Side-chain substitutions in a minibinder against 8-oxo-dGTP diphosphatase

The target is 8-oxo-dGTP diphosphatase: MVLVVAAALYDQQGRVLLAQRPEGKSMAGLWEFPGGKVEAGETPEQALVRELEEELGIRVDENSLKPITFASFGYPDFHLLMPLFGCECWEGDLHPREGQSFAWVSPQDLHTYPAPAADIPLFDVLSGKTSDSE

The starting minibinder is: MKFSKKEIKELEKLFKKNEDVQEVLIDVLVAFALGRAEGYKPIIENSLRKFSKEELKAFYLAYKRSNGFPKEARKFLRKVLKELFKEYGLEIN

Predicted starting complex, target first:
């Protein structure tokens, strides 16, 4: 089981934060929700709080995280499960700590951003749309 | 191309620790499963091209051991991996 948590950080206008993968990482230039792997001994919420501080420099109360949806992909050698949590408040100044670029994106516009294939079902849920093929 | 038992253990260890290799493998599977493969092929190929020789070997071992790849994903990966390994003087089946 590969468990990867992701956050929909909402601003006051209802936009969500996407982070662009920097040069030097796989799939550089694609836009994704902030987050990361859940490590041994962590709950998904604990992992997300840790990842948001590491990547964005913000502090989030894990009890304020709201589950939205999840993506699930079964493969013979591993299974990807990716829960998406909503987050409307945090402490600290949100800023890139890992060389990423940011965009605040209205949910209706999510599909205009190129994303890893695994993020697409999450975009579908938040936008209320299915991405057009090719 | 064949790996010794020692090499297999080293490549398994590398795959387990290397998130970039894992993420590209996942994206191949998901892109083909969603029927969106054509748009993702250049992105996947570019990511594979940036792998070190050992990362590419770890990817290949994980790919060959998996039964979950659809036929079209296997065709794509075999073509790309054959070209990339050729640059190291290595052949795949």
């Amino acid at each position: 089981m590969v468990l990867v948590v992701a956050a929909a950080l909402y601003d006051q206008q209802g936009r969500v934060l996407l982070a662009q993968r920097p040069e030097g990482k796989s799939m550089a230039g694609l836009w994704e929700f902030p987050g990361g792997k859940v490590e041994a001994g962590e709950t998904p919420e604990q992992a997300l709080v840790r990842e948001l501080e590491e990547e964005l420099g913000i502090r989030v109360d894990e009890n304020s995280l709201k589950p939205i949806t999840f993506a699930s992909f079964g493969y013979p050698d591993f299974h990807l499960l990716m829960p998406l949590f909503g987050c409307e408040c945090w402490e600290g100044d949100l800023h890139p700590r890992e060389g990423q670029s940011f965009a605040w994106v209205s949910p209706q516009d999510l599909h205009t951003y190129p994303a890893p294939a695994a993020d697409i079902p999450l975009f579908d849920v938040l936008s209320g749309k299915t991405s057009d093929s090719e | 191309m064949k790996f010794s038992k020692k090499e297999i253990k080293e490549l398994e260890k590398l795959f387990k620790k290397n998130e970039d290799v894992q993420e590209v493998l996942i994206d191949v599977l998901v892109a083909f499963a969603l029927g969106r493969a054509e748009g993702y092929k250049p992105i996947i190929e570019n990511s594979l091209r940036k792998f070190s020789k050992e990362e590419l070997k770890a990817f290949y071992l994980a790919y060959k051991r998996s039964n979950g790849f659809p036929k079209e994903a296997r065709k794509f990966l075999r073509k790309v991996l054959k070209e990339l390994f050729k640059e190291y003087g290595l052949e795949i089946n």

All structures here, and every gain, loss or lack of change described, are computational estimates rather than measurements.

Trial 1. The substitutions p.Leu25Gln/p.Leu29Met/p.Val30Lys all fall in binder helix 2. Leu25 has no steady partner, Leu29 rests against target Tyr75, and Val30 against target Phe73 and Ala117. The modelled interaction gets much weaker, so the starting sequence remains the working design. The variant cannot be placed reliably on the target. Burying a charged lysine among nonpolar groups is a plausible cause, although the three changes cannot be separated.

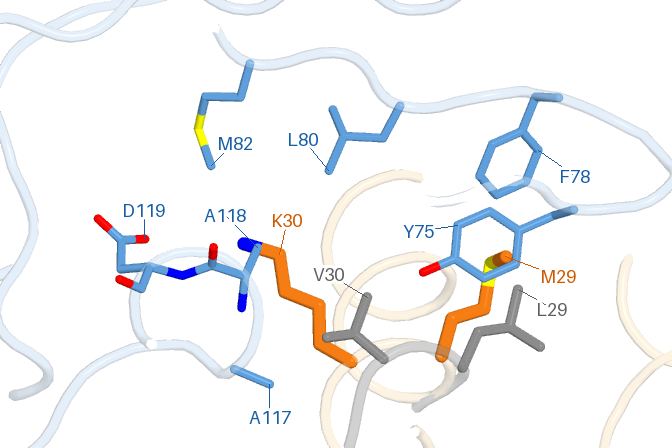
Binder p.Val30Lys and p.Leu29Met laid onto the earlier pose, with old side chains gray, new ones orange and target residues, including Tyr75, Phe78 and Ala117, blue. The close-ups each come from a single predicted structure, whose polar contacts are dashed; the discussion ignores those that don't recur across predictions.

Trial 2. In helix 2, p.Asp27Glu lengthens an acid that touches target Met27, Pro116 and Ala117 and hydrogen-bonds to the Ala117 backbone. The calculation strongly favors it, and it becomes the working design. Glu27 keeps the same partners, while binder Leu34 gains contact with target Ala117 and binder Ser66 a hydrogen bond to target Asp77. The extra methylene may let the carboxylate hold its bond while the rest of the binder settles more comfortably.

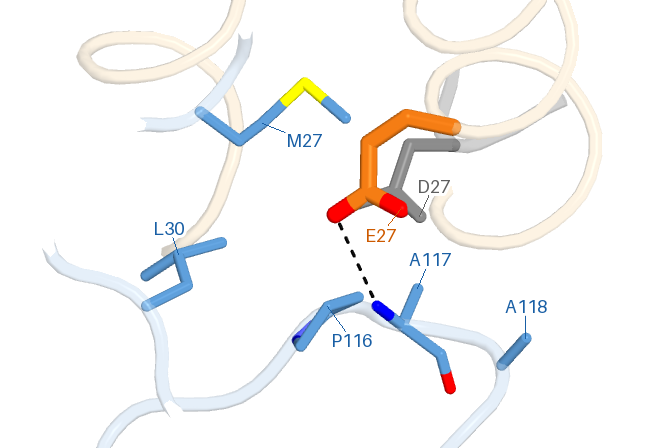
Binder p.Asp27Glu beside target Met27, Pro116 and Ala117.

Trial 3. With p.Glu27Met, a thioether replaces the carboxylate bonded to the target's Ala117 backbone. Predicted binding is far worse, and glutamate stays. The new methionine touches only target Met27. Binder Tyr40 picks up a bond to the Ala117 backbone, but binder Ile43 and Ser47 lose hold of target Met27, and binder Ala33 of target Tyr75. The glutamate's polar tip therefore seems to help position both helices.

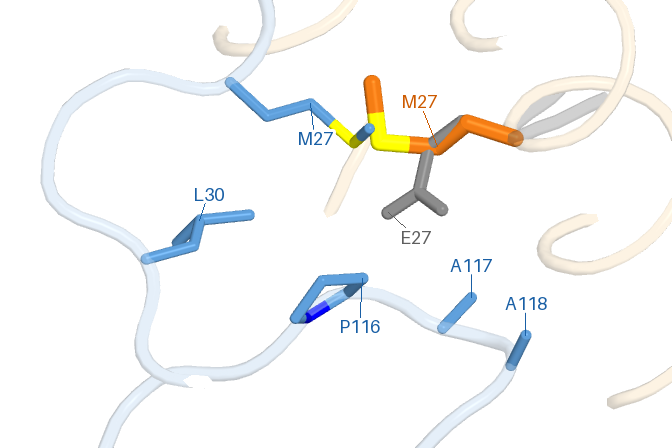
Binder p.Glu27Met with target Met27, Pro116 and Ala117.

Trial 4. The substitution p.Glu23Asp shortens a helix 2 acid that forms a salt bridge with target Arg21 and a hydrogen bond with target Ser26. The modelled interaction gets stronger, and the change is carried forward. Asp23 bridges to both Arg21 and Lys37 of the target. Binder Asp20 regains its original pairing with Arg21, while binder Gln22 loses its hydrogen bond to Lys37. The shorter side chain probably places its charge better between the two basic groups.

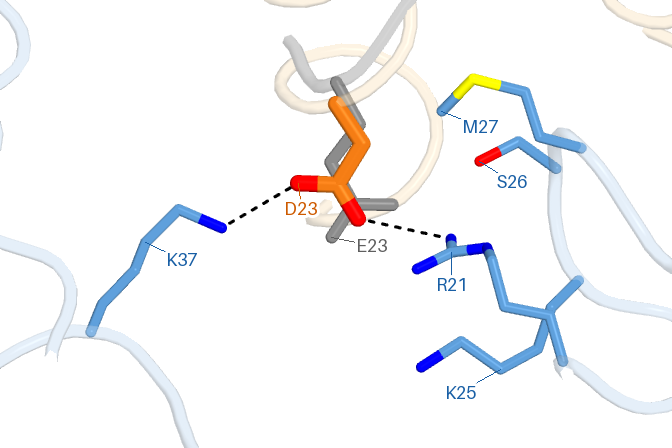
Binder p.Glu23Asp among target Arg21, Ser26 and Lys37.

Trial 5. Next comes p.Val24Ile/p.Ile43Val/p.Ser66Pro. Val24 in helix 2 grazes target Ser26 and Met27, Ile43 in helix 3 lies against target Met27 and Leu30, and loop residue Ser66 hydrogen-bonds to target Asp77. The set is disfavored by the calculation and dropped. Ile24 sits more snugly, but Val43 no longer reaches Leu30, and Pro66 only skims Asp77. Binder Gly68 and Ala33 also lose contacts with target Asp77 and Tyr75, respectively. The losses presumably outweigh the added packing, though no single substitution can be blamed.

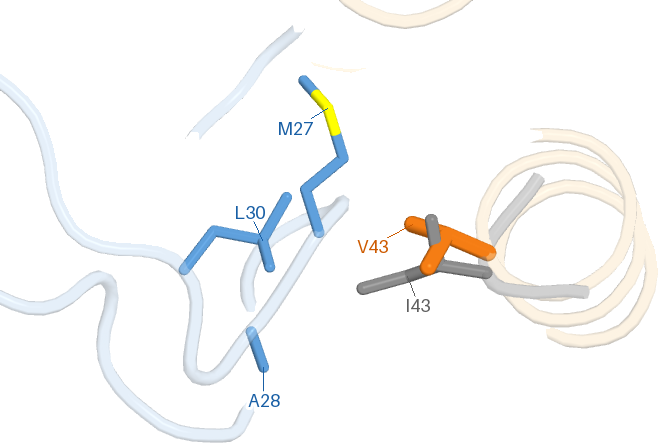
Binder p.Ile43Val near target Met27, Ala28 and Leu30.

Trial 6. In p.Ala33Ser, a hydroxyl is added to a helix 2 residue that touches target Tyr75 and bonds to it through the backbone. Predicted binding is about the same, so alanine is retained. Ser33 merely brushes target Phe73. Several polar links disappear, including that from binder Leu29 to Tyr75, while binder Leu25 and Phe69 meet target Phe78 and binder Ile26 meets target Leu80. These shifts may roughly cancel.

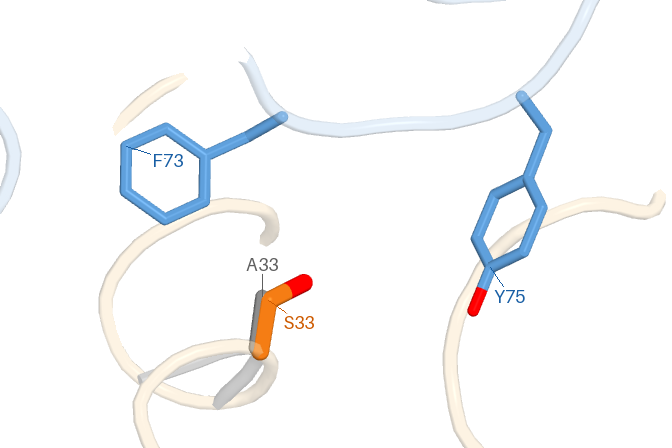
Binder p.Ala33Ser next to target Phe73 and Tyr75.

Trial 7. The substitution p.Val30Ile adds one carbon where helix 2 meets target Phe73, Ala117 and Ala118. The variant is predicted to bind worse and is set aside. Ile30 has the same neighbors, but binder Arg36 loses a salt bridge to target Asp132, and binder Gly68 its backbone bond to target Asp77. Valine probably fills this space already, so that extra bulk nudges distant parts of the interface apart.

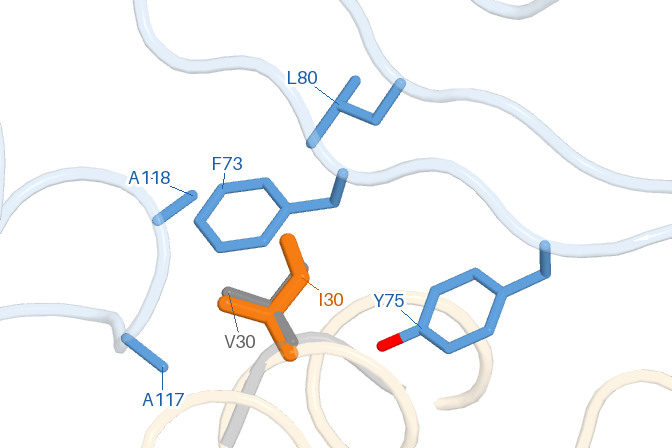
Binder p.Val30Ile with target Phe73, Ala117 and Ala118.

Trial 8. The combination p.Tyr40Arg/p.Ser66Asn/p.Asn67Arg spans helix 3 and the loop. Tyr40 bonds to the backbone of target Ala115 and leans on Pro116 and Ala117, while Ser66 and the Asn67 backbone bond to target Asp77. It is favored by the calculation and becomes the working design. Arg40 keeps the Ala115 and Ala117 contacts, Arg67 keeps the backbone bond, and Asn66 only grazes target Asp77 and Phe78. Binder Arg36 exchanges target Asp132 for a bond to the Ser131 backbone, and binder Gly68 loses its bond to Asp77. These contacts do not clearly explain the gain, which belongs to the set as a whole.

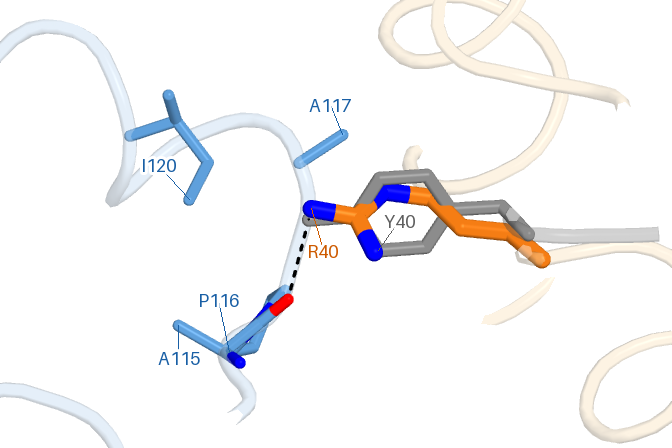
Binder p.Tyr40Arg beside target Ala115, Pro116 and Ala117.

Trial 9. In p.Val30Gln/p.Arg36Ser/p.Gly68Trp, the valine facing target Phe73, Ala117 and Ala118 changes along with a helix 3 arginine contacting target Ile120 and Ser131 and a loop glycine skirting target Tyr75 through Asp77. The modelled interaction gets far weaker, and none is kept. Gln30 retains the valine's neighbors and bonds to Tyr75, and Trp68 meets target Pro76. However, Ser36 has no lasting contact, and binder Arg67 loses Asp77. Crowding at position 30 and removal of the long arginine could both contribute.

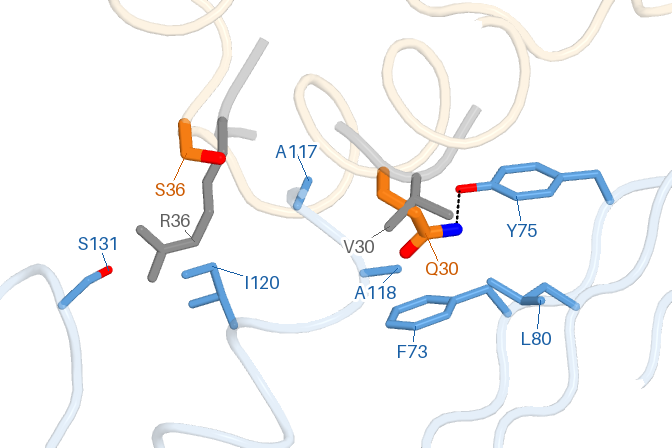
Binder p.Val30Gln and p.Arg36Ser with target Phe73, Tyr75, Ala117, Ile120 and Ser131.

Trial 10. On helix 3, p.Lys50His replaces a lysine that only just reaches target Glu23. The calculation shows no real preference, and lysine stays. His50 finds no steady partner, which suggests that the glancing contact between opposite charges is worth little.

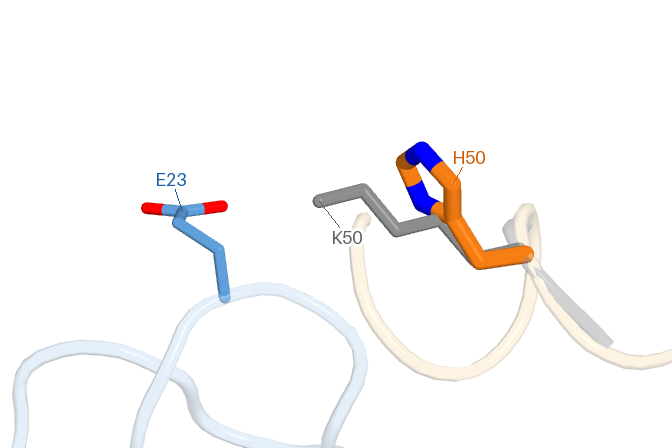
Binder p.Lys50His near target Glu23.

Trial 11. The substitution p.Leu29Lys alters a helix 2 residue that lies against target Tyr75 and Phe78, with its backbone bonded to Tyr75. Predicted binding gets worse, so leucine remains. Lys29 still contacts both rings, but the hydrogen bond is gone. A flexible, charged chain is probably a poorer cover for this aromatic surface than a branched hydrocarbon.

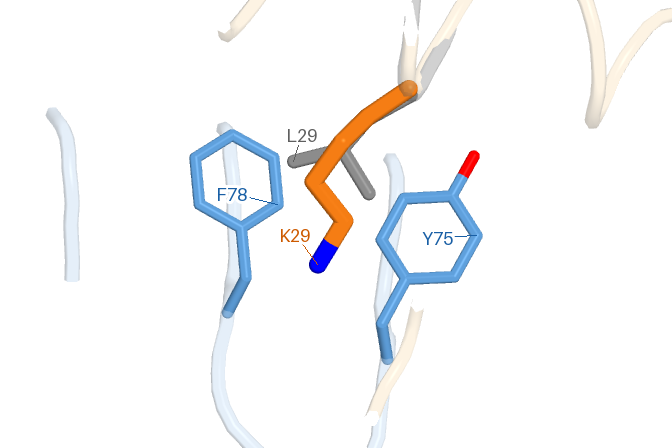
Binder p.Leu29Lys against target Tyr75 and Phe78.

Trial 12. With p.Ala37Glu, an acid enters a helix 3 position that has no regular contact with the target. The modelled interaction is essentially unchanged, and so alanine stays. Glu37 finds no partner either, and its charge presumably remains in solvent.

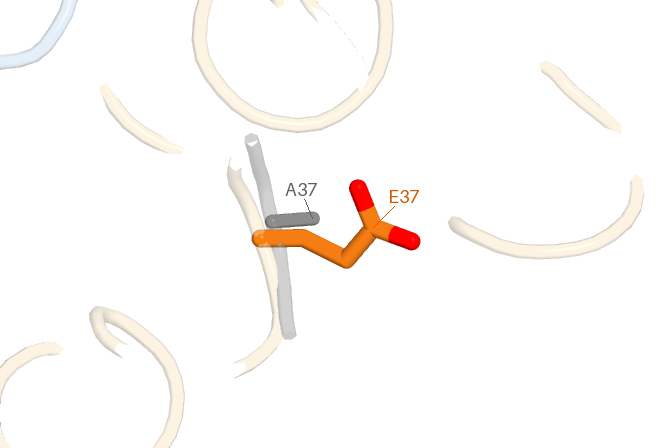
Binder p.Ala37Glu, with no target residue close enough to draw.

Trial 13. In the loop, p.Asn66His replaces a residue in light contact with target Asp77 and Phe78. It is predicted to bind about equally well and is not adopted. His66 rests more fully against Asp77, but closer contact here apparently adds little.

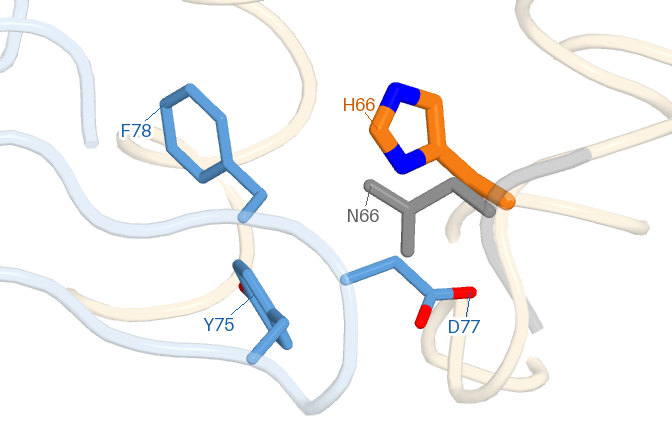
Binder p.Asn66His near target Tyr75, Asp77 and Phe78.

Trial 14. The substitution p.Ala33Trp puts a large ring where alanine touches and hydrogen-bonds to target Tyr75. The computed effect is neutral, leaving the working design as it is. Trp33 lies against Tyr75 without that bond, and binder Asn66 and Gly68 gain bonds to the target backbone at Asp77 and Pro76. Meanwhile binder Leu29 loses Tyr75 and binder Leu34 loses target Pro121. As with serine, one set of contacts seems to be traded for another.

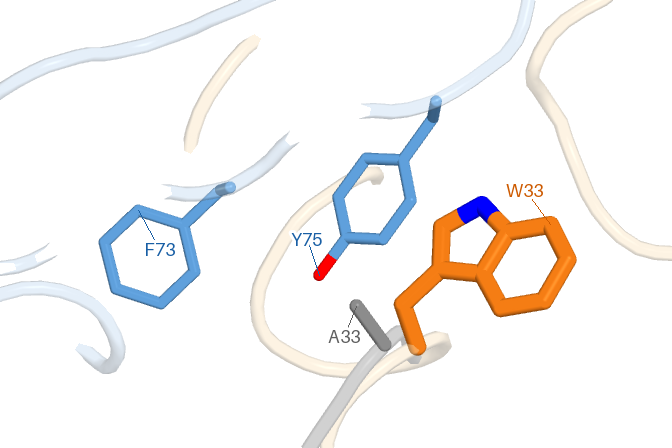
Binder p.Ala33Trp beside target Phe73 and Tyr75.

Trial 15. With p.Asn66Tyr, a phenol ring takes the loop position bordering target Asp77 and Phe78. Predicted binding hardly moves, and asparagine is kept. Tyr66 settles against Phe78. Since asparagine, histidine and tyrosine fare alike, this side chain probably contributes little.

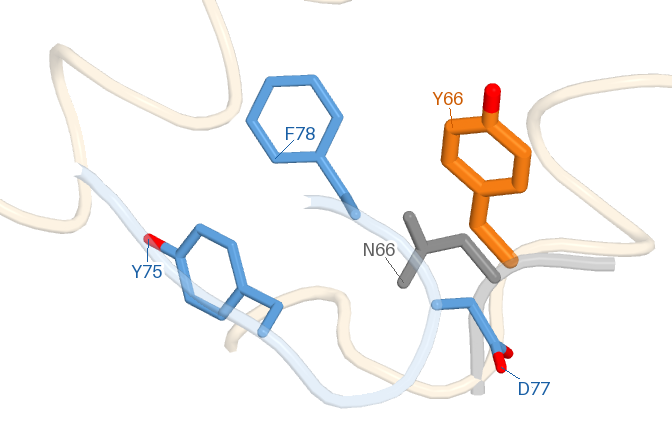
Binder p.Asn66Tyr with target Tyr75, Asp77 and Phe78.

Trial 16. Helix 2 receives p.Asp20Asn/p.Ala31Tyr/p.Leu34Ile. Asp20 pairs with target Arg21, touches Lys25 and hydrogen-bonds to Ser26. Ala31 grazes target Ala117, and Leu34 contacts target Phe73, Ala117 and Pro121. The calculation strongly disfavors the set, which is discarded. Asn20 holds Ser26 but lacks the salt bridge, Tyr31 still only grazes Ala117, and Ile34 swaps Pro121 for target Ile120. Binder Arg36 trades its bond to the target's Ser131 backbone for a salt bridge with Asp124, and binder Arg40 loses Ala117. The missing charge at position 20 is a reasonable suspect, but it is not tested alone.

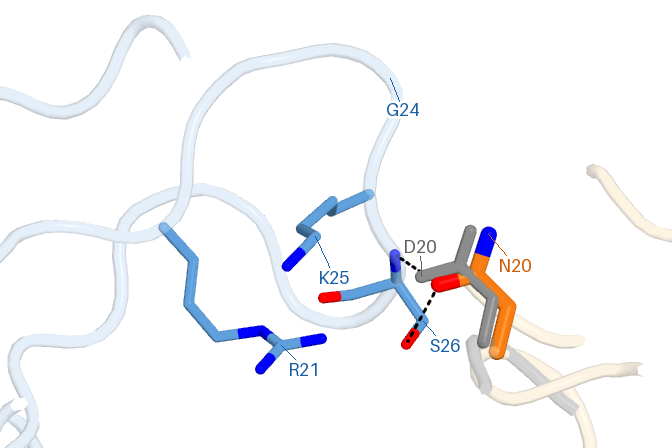
Binder p.Asp20Asn beside target Arg21, Lys25 and Ser26.

Trial 17. In p.Asp23Trp, an indole replaces the helix 2 acid that bridges target Arg21 and Lys37. The variant is predicted to bind much worse, and aspartate stays. Trp23 touches target Val4 in place of the salt bridges, while binder Gln22 loses Lys37 and binder Leu34 loses target Pro121. Together with the glutamate comparison, this suggests a site suited to a compact negative charge.

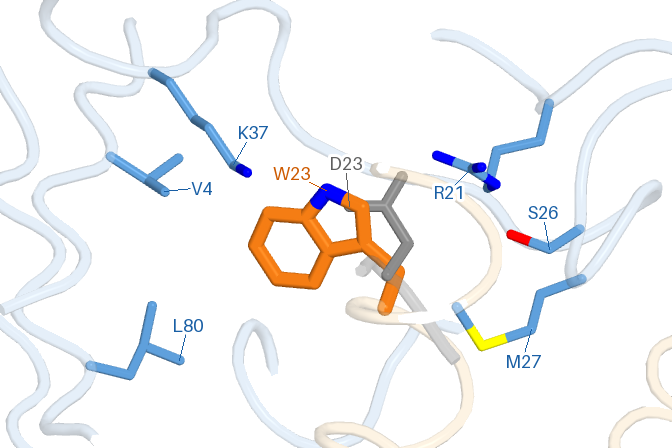
Binder p.Asp23Trp among target Val4, Arg21 and Lys37.

Trial 18. The set p.Glu27Met/p.Arg40Pro/p.Arg67Glu changes residues that hydrogen-bond to target Ala117, Ala115 and Asp77, respectively. The modelled interaction gets much weaker, and the set is rejected. No dependable bound arrangement emerges. Methionine at binder position 27 is already strongly disfavored alone; in addition, proline may distort helix 3, and Glu67 may repel Asp77.

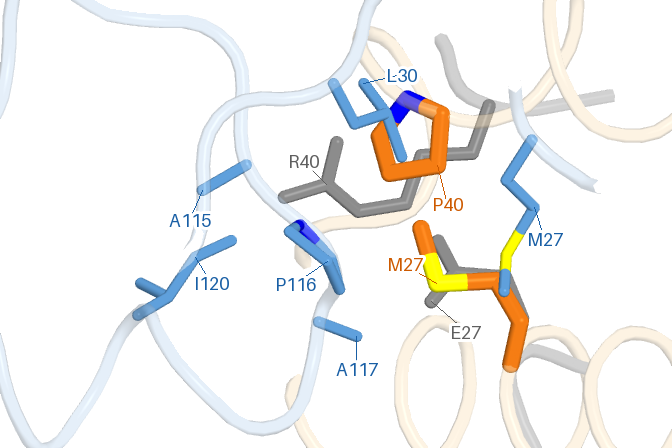
Binder p.Glu27Met and p.Arg40Pro with target Met27, Ala115, Pro116 and Ala117.

Trial 19. With p.Glu27Leu, a branched hydrocarbon replaces the acid that lies against target Met27 and Pro116 and bonds to the Ala117 backbone. Predicted binding is far worse, so glutamate is retained. The binder's placement is too uncertain to assign contacts. Like methionine, leucine lacks the carboxylate, and nonpolar packing apparently cannot replace it.

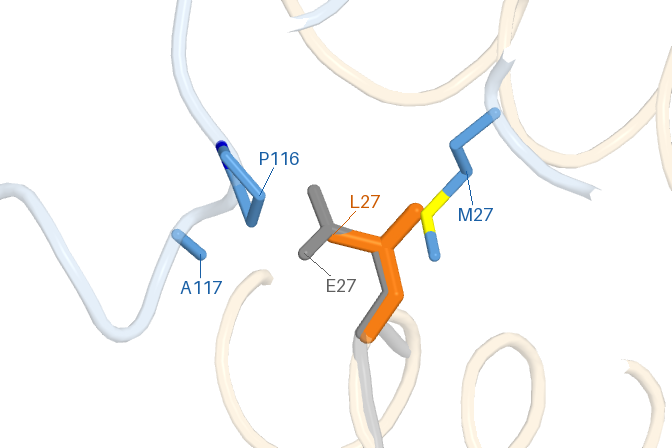
Binder p.Glu27Leu laid onto the earlier pose, near target Met27, Pro116 and Ala117.

The best design overall is the one from trial 8. It carries p.Glu23Asp/p.Asp27Glu/p.Tyr40Arg/p.Ser66Asn/p.Asn67Arg, has a confidently modelled interface, and is predicted to bind far better than the start.

Its sequence is: MKFSKKEIKELEKLFKKNEDVQDVLIEVLVAFALGRAEGRKPIIENSLRKFSKEELKAFYLAYKRNRGFPKEARKFLRKVLKELFKEYGLEIN

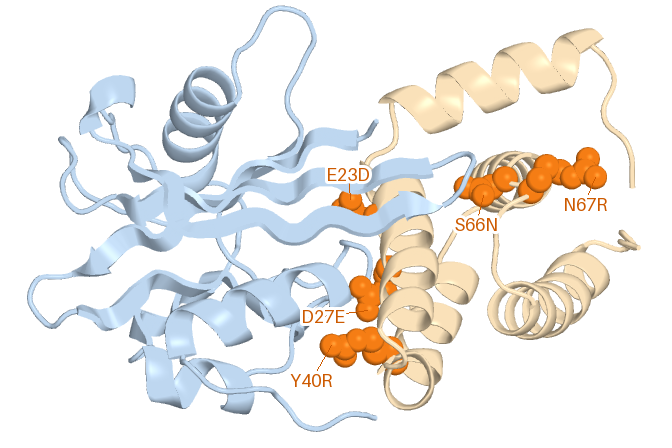
The whole final complex, with the target pale blue, the binder pale orange and side chains that differ from the start as orange spheres.

Against this target, the predictions favor acids of particular lengths on binder helix 2. Position 27 does best with glutamate, bonded to the target's Ala117 backbone, and position 23 with aspartate, between target Arg21 and Lys37. The same one-carbon difference is thus preferred in opposite directions a helical turn apart. Binder Asp20 also pairs with Arg21 and looks worth keeping, though the evidence comes from a combined change.

Along the same helix, the calculation favors valine at 30, against target Phe73, Ala117 and Ala118, and leucine at 29, against target Tyr75 and Phe78. Binder Ile26 and Leu34 extend this nonpolar face. On helix 3, Arg36 and Arg40 reach the target backbone at Ser131 and Ala115, while Ile43 and Ser47 hold target Met27. In the loop, the Arg67 backbone bonds to target Asp77. The individual worth of these supporting residues is untested, and binder positions 33, 37, 50 and 66 accept the single substitutions tried with no predicted benefit.

The predictions argue against hydrophobic replacements for the binder's acids at 23 and 27, against lysine at 29, and against side chains larger than valine at 30, even one as similar as isoleucine.